The target is a bacterial 3-hydroxyacyl-[acyl-carrier-protein] dehydratase.

Target sequence: MSDITATLPHRFPFLFVDRVTESEPGKFARGYKNVSHNEWFFSGHFPNDPIMPGLLIAEAMAQMGAFAVSTSFGGGLLVSVKDLQFKASVKPGDRLDLSFEIISERGPFLTGKGVATVDGKLVARADEMLIFRQPK

Starting nanobody, numbered sequentially along the chain: QVQLQESGGGLVQAGGSLRLSCAVSGIEADVLTMYWYRQAPGKQRELVAIIRSLGETKYADSAKGRFTISRDNTKNTVYLQMDNLKPEDTAVYYCNAKFVDNNYWGQGTQVTVSS

All structures and outcomes here are computed by a predictive model, not measured.

## Step 1: I27M + S53R

The starting binder cannot be placed reliably on the target, so I27 (CDR1) and S53 (CDR2) have no known partners. Say we engineer in I27M + S53R. Predicted gain, loss, or no real change in binding?

Result: Loss. The placement stays uncertain, so contacts offer no explanation.

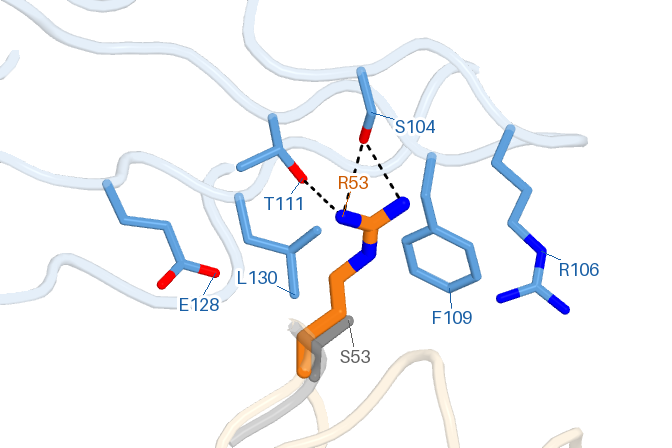
S53R near the target's T111 and E128, old binder overlaid on the new pose, with the old side chain gray, the new one orange and target residues blue. Each close-up shows one of several predicted models, with close polar atoms joined by dashes; the text goes by what most predictions agree on, which may be fewer bonds.

## Step 2: E28K + L54I + E56L

Binder E28 (CDR1), L54 and E56 (CDR2) also lack known partners. Does E28K + L54I + E56L reduce predicted affinity?

Result: Yes, it seems to decrease. Two negative charges go, but without a reliable structure the cause is unclear.

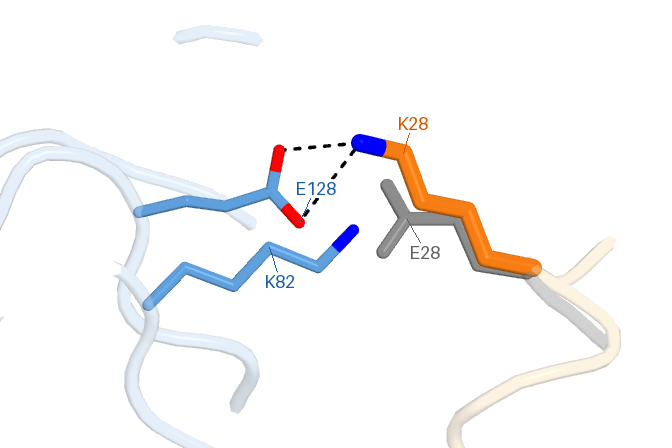
E28K near the target's K82 and E128, old binder overlaid on the new pose.

## Step 3: R52T

Suppose someone swaps in R52T, shortening a CDR2 residue with no established contacts. Would that be a predicted upgrade?

Result: No, a downgrade. There is still no dependable pose to interpret, and the starting sequence remains the working design.

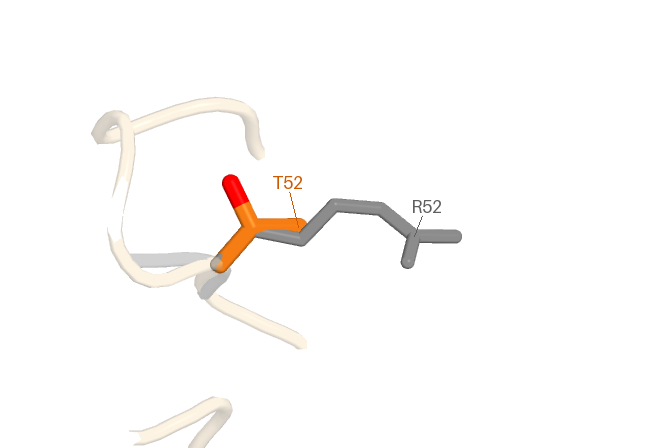
R52T, old binder overlaid on the new pose, with no target residue close enough to draw.

## Step 4: L32Y + F99L

Neither L32 (CDR1) nor F99 (CDR3) has a defined contact. Rate L32Y + F99L for predicted binding: helps, hurts, or neutral?

Result: Helps, and this becomes the working design. A credible pose emerges. Y32 rests against the target's G120 and hydrogen-bonds to its backbone, while L99 grazes target R30, S99 and T117. Tyrosine's hydroxyl may supply an anchor, and leucine may fit better than a ring, but their effects cannot be separated.

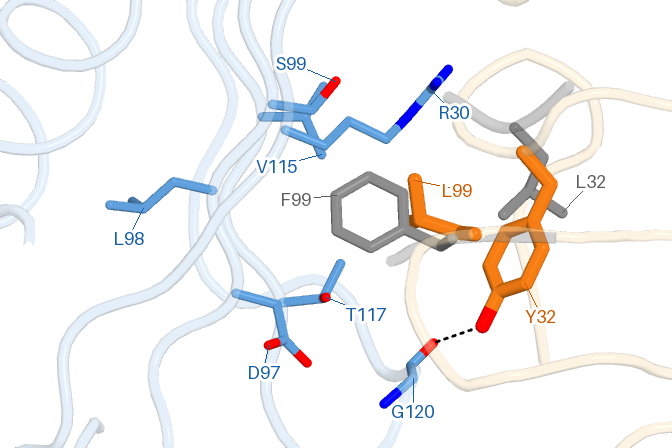
L32Y and F99L with target residues including R30, S99, T117 and G120.

## Step 5: L54Y + N102Y + Y104R

Binder L54 lies against target E101, I103 and K113. In CDR3, N102 touches target G120 and hydrogen-bonds to its backbone, and Y104 brushes target D119. Say we introduce L54Y + N102Y + Y104R. Predicted gain, loss, or no real change?

Result: A large loss. The pose becomes unreliable. Bulky tyrosines may crowd two existing contacts, though any of the three mutations could be responsible.

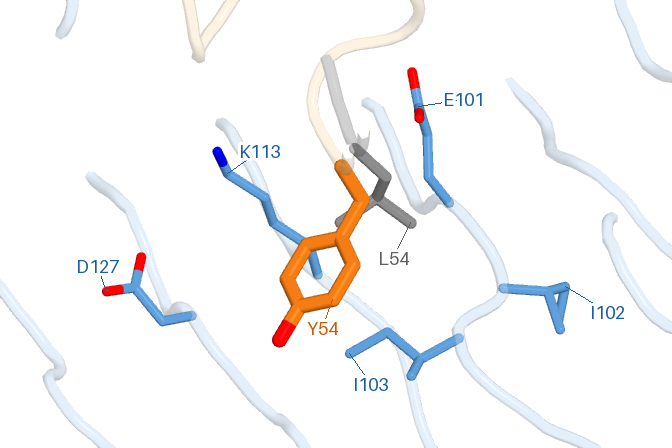
L54Y with the target's E101, I103 and K113.

## Step 6: G26N + L54I

Binder G26 (CDR1) skims target K121, and L54 still meets target E101, I103 and K113. Does G26N + L54I reduce predicted affinity?

Result: No, it seems to increase, and both mutations carry forward. N26 has no lasting partner, and I54 keeps E101 and K113. Elsewhere, binder E28 gains salt bridges to target K87 and R125, and binder V31 meets R125. The hydrogen bonds from binder Y32 to G120 and S53 to K113 disappear. The benefit may come from the loops settling differently.

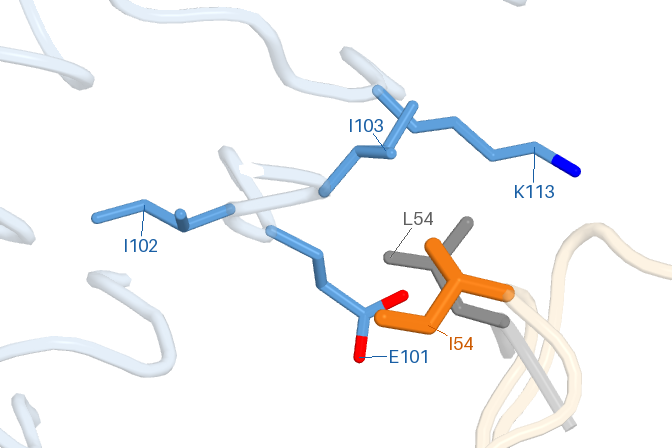
L54I with the target's E101, I103 and K113.

## Step 7: A29V

Binder A29 (CDR1) only just reaches target R125. Suppose we swap in A29V. Is that a predicted upgrade?

Result: Yes, an upgrade, and it joins the working design. V29 has no consistent target contact. However, the Y32 and S53 hydrogen bonds return, and binder T33 adds one to target R30, while the E28 salt bridges and V31's contact with R125 go. Branched valine probably acts indirectly, by shaping CDR1.

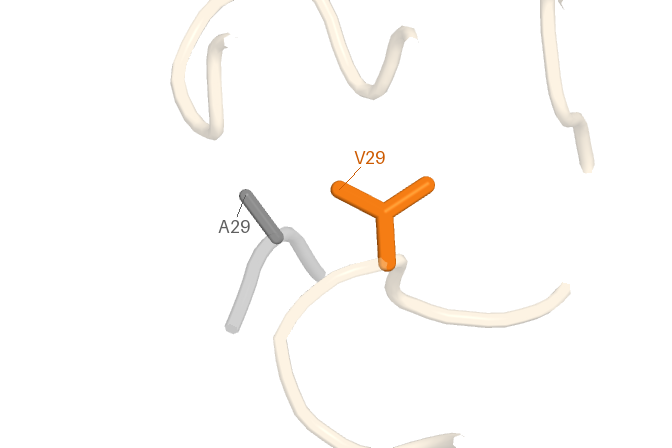
A29V, with no target residue close enough to draw.

## Step 8: D30N + E56K

Binder D30 (CDR1) forms a salt bridge with target R125 and a backbone hydrogen bond to target K113. Binder E56 pairs with target K27. Rate D30N + E56K for predicted binding: helps, hurts, or neutral?

Result: Hurts badly. N30 keeps the backbone bond but offers R125 only a hydrogen bond. K56 merely grazes target I103, and binder E28 leaves target L122. Removing two acids that face positive side chains is the likely cost.

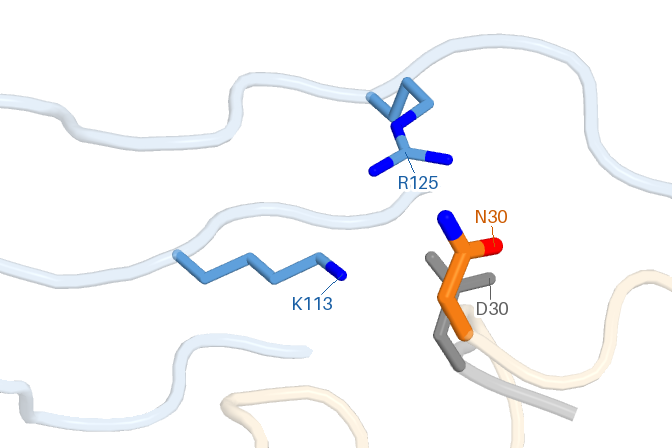
D30N with the target's K113 and R125.

## Step 9: I54L

Binder I54 sits against target E101 and K113, with a backbone hydrogen bond to E101. Say we restore leucine with I54L. Predicted gain, loss, or no real change?

Result: A large loss. L54 adds contact with target I103 but drops the backbone bond. Binder S53 gains a hydrogen bond to E101, while T33 loses its bond to target R30. These trades hardly explain so large a drop. Isoleucine's branch near the backbone may hold CDR2 in a better shape.

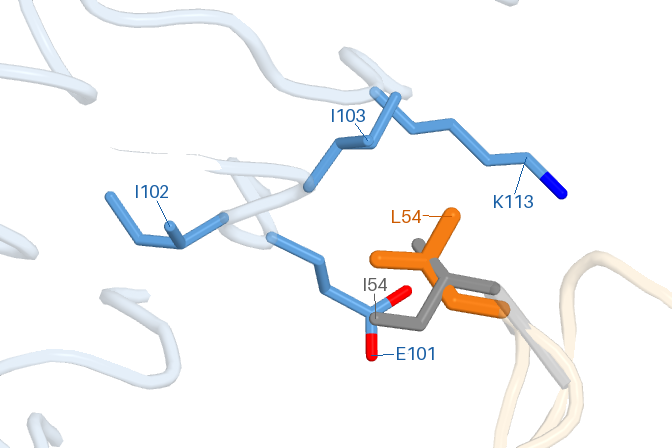
I54L with the target's E101, I103 and K113.

## Step 10: V31L + L99F

Binder V31 nestles against target V115 and L122, and binder L99 leans on target R30. Does V31L + L99F reduce predicted affinity?

Result: Yes, it seems to fall sharply. The model can no longer place the binder with confidence. Both replacements are larger, so crowding is plausible at either site.

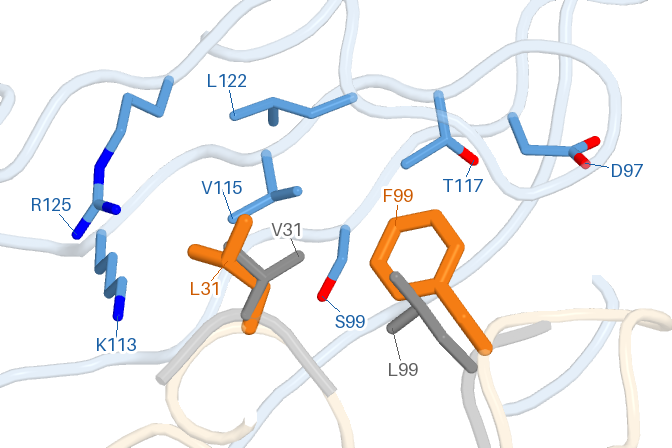
V31L and L99F with target residues including S99, V115, T117 and L122.

## Step 11: L99F + N102L + Y104F

Binder L99 contacts target R30, N102 bonds to the backbone of target G120, and Y104 lightly touches target D119 and G120. Suppose someone swaps in L99F + N102L + Y104F. A predicted upgrade?

Result: No, a major downgrade, with no trustworthy pose. Leucine's side chain cannot replace asparagine's hydrogen bond, and the ring at 99 is again a suspect.

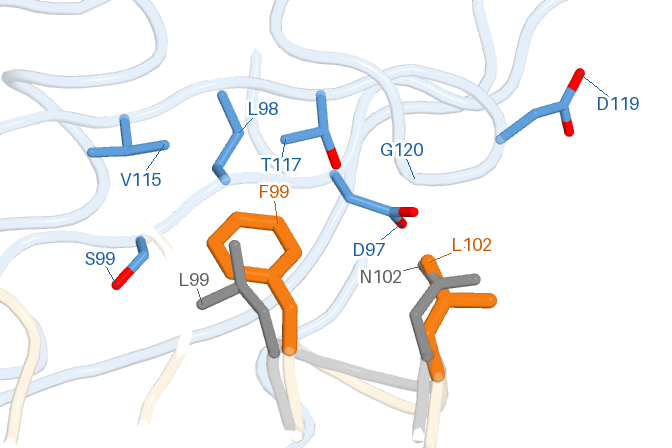
L99F and N102L with target residues including S99, T117, D119 and G120.

## Step 12: S53A + E56H + L99F

Binder S53 hydrogen-bonds to target K113 through both backbone and side chain, E56 pairs with target K27, and L99 meets target R30. Rate S53A + E56H + L99F for predicted binding: helps, hurts, or neutral?

Result: Hurts badly. A53 only skims target E101 and K113, H56 finds no regular partner, and binder I54 loses its backbone bond to E101. F99 shifts to target S99, V115 and T117. The ring can evidently be accommodated here, but probably does not repay the polar contacts lost in CDR2.

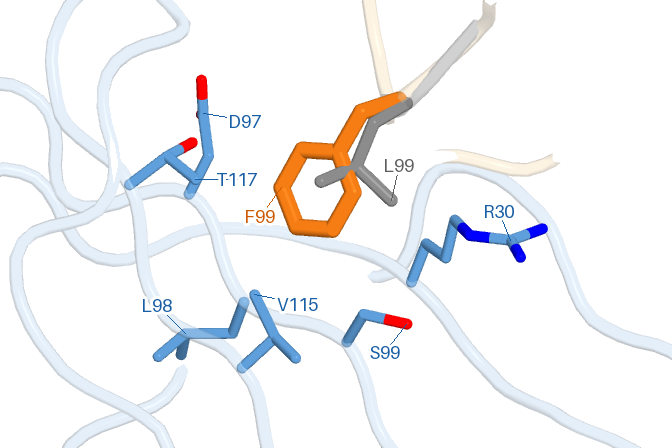
L99F with target residues including R30, S99, V115 and T117.

## Step 13: R52E + N102Q

Binder R52 lies along target K27 and E101, forming a salt bridge with the latter, while N102 holds the target's G120 backbone. Say we engineer in R52E + N102Q. Predicted gain, loss, or no real change?

Result: A large loss, and the placement turns uncertain. Glutamate could repel E101, and glutamine may be too long for the G120 bond.

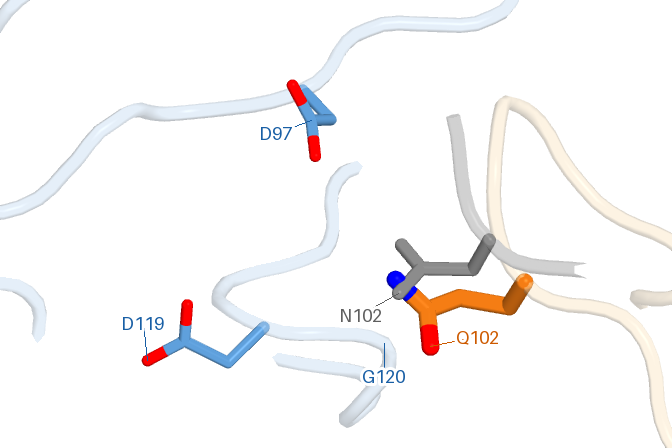
N102Q with the target's D97, D119 and G120.

## Step 14: V31T + Y104V

Binder V31 contacts target V115 and L122, while Y104 is marginally in reach of target D119 and G120. Does V31T + Y104V reduce predicted affinity?

Result: Yes, it seems to drop steeply, leaving no dependable pose. Threonine resembles valine in shape but would bring a hydroxyl to a hydrophobic patch. Losing the ring at 104 may also matter.

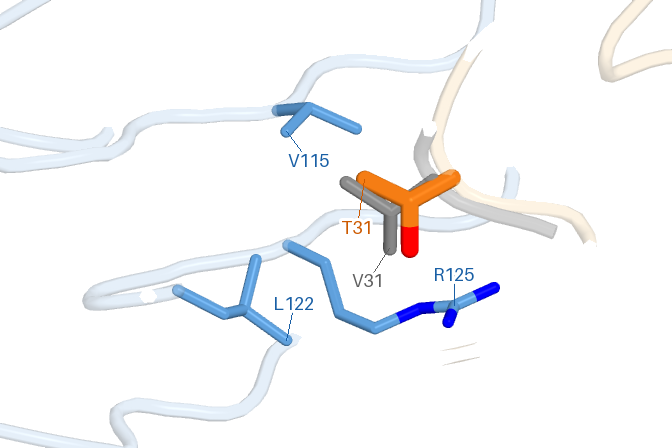
V31T with the target's V115, L122 and R125.

## Step 15: K58H + L99Q + Y104L

Binder K58 (CDR2) has no persistent partner, L99 rests on target R30, and Y104 brushes target D119 and G120. Suppose we swap in K58H + L99Q + Y104L. Would that be a predicted upgrade?

Result: No, a downgrade. H58 and L104 make no stable contacts, and Q99 just grazes G120. Binder V100 also leaves R30, and I54 loses its backbone bond to target E101. In CDR1, I27 replaces E28 against target L122, and E28 regains its salt bridges. These apparently fail to offset the losses.

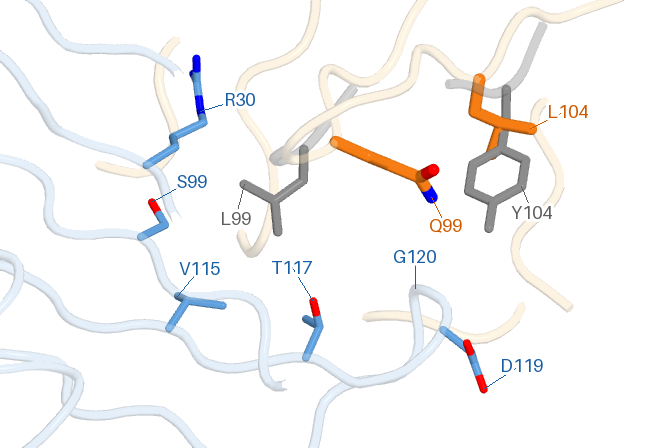
L99Q and Y104L with target residues including R30, D119 and G120.

## Step 16: R52N + S53G + D101R

Binder R52 touches target K27 and forms a salt bridge with target E101, S53 bonds to target K113, and binder D101 (CDR3) pairs with target R95. Rate R52N + S53G + D101R for predicted binding: helps, hurts, or neutral?

Result: Helps, and all three are kept. N52 stays against E101, and G53 makes backbone hydrogen bonds to both E101 and K113. Binder I54 gives up E101 for target I103. R101 lies against R95 despite their like charges, and forms salt bridges with target D97 and D119. Those acids may outweigh the repulsion, and glycine may let CDR2 sit closer, but no mutation is tested alone.

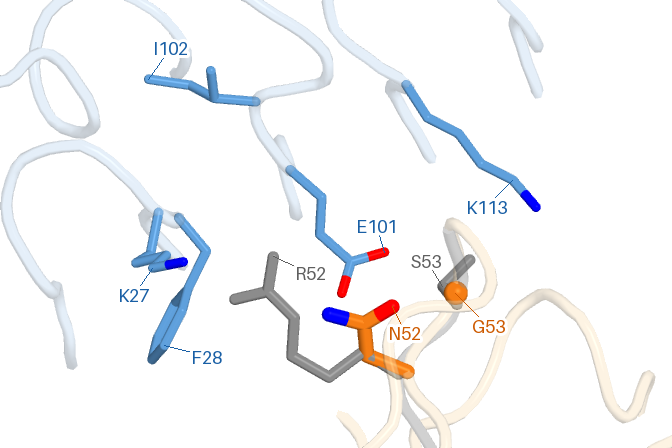
R52N and S53G with target residues including K27, E101 and K113.

## What this target wants

The best design overall combines G26N, A29V, L32Y, R52N, S53G, I54 from L54I, F99L and D101R. Its modelled interface is confident, and its predicted binding is far better than at the start.

Final sequence: QVQLQESGGGLVQAGGSLRLSCAVSNIEVDVYTMYWYRQAPGKQRELVAIINGIGETKYADSAKGRFTISRDNTKNTVYLQMDNLKPEDTAVYYCNAKLVRNNYWGQGTQVTVSS

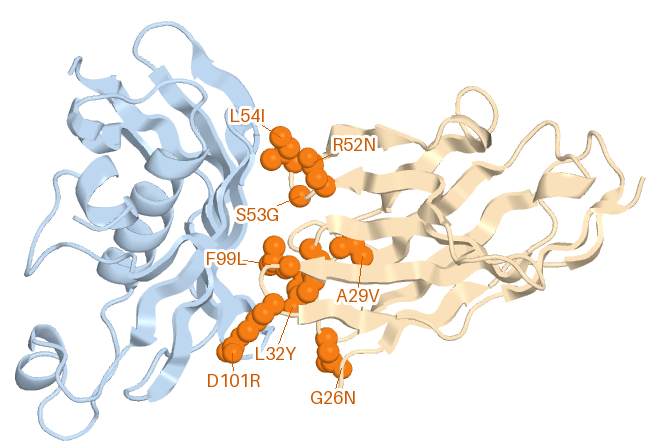
The final complex, target pale blue and binder pale orange, with side chains that differ from the start as orange spheres.

In CDR1, the predictions favor an acid at 30 facing target K113 and R125, a small hydrophobic residue at 31 against target V115 and L122, and tyrosine at 32 bonding to the target's G120 backbone. Valine at 29 appears to help indirectly.

In CDR2, they favor isoleucine over leucine at 54, beside target I103 and K113. The asparagine and glycine pair at 52 and 53 suits target E101 and K113, with glycine bonding through its backbone.

In CDR3, they favor leucine at 99 and valine at 100 against target R30, arginine at 101 reaching target D97 and D119, and asparagine at 102 as a second anchor on G120.

They argue against removing the acids at binder positions 30 and 56, making 31 larger or polar, returning phenylalanine to 99, or replacing N102 or Y104. These warnings all come from combined mutations, so they are less certain than the preferences for V29 and I54, each tested alone.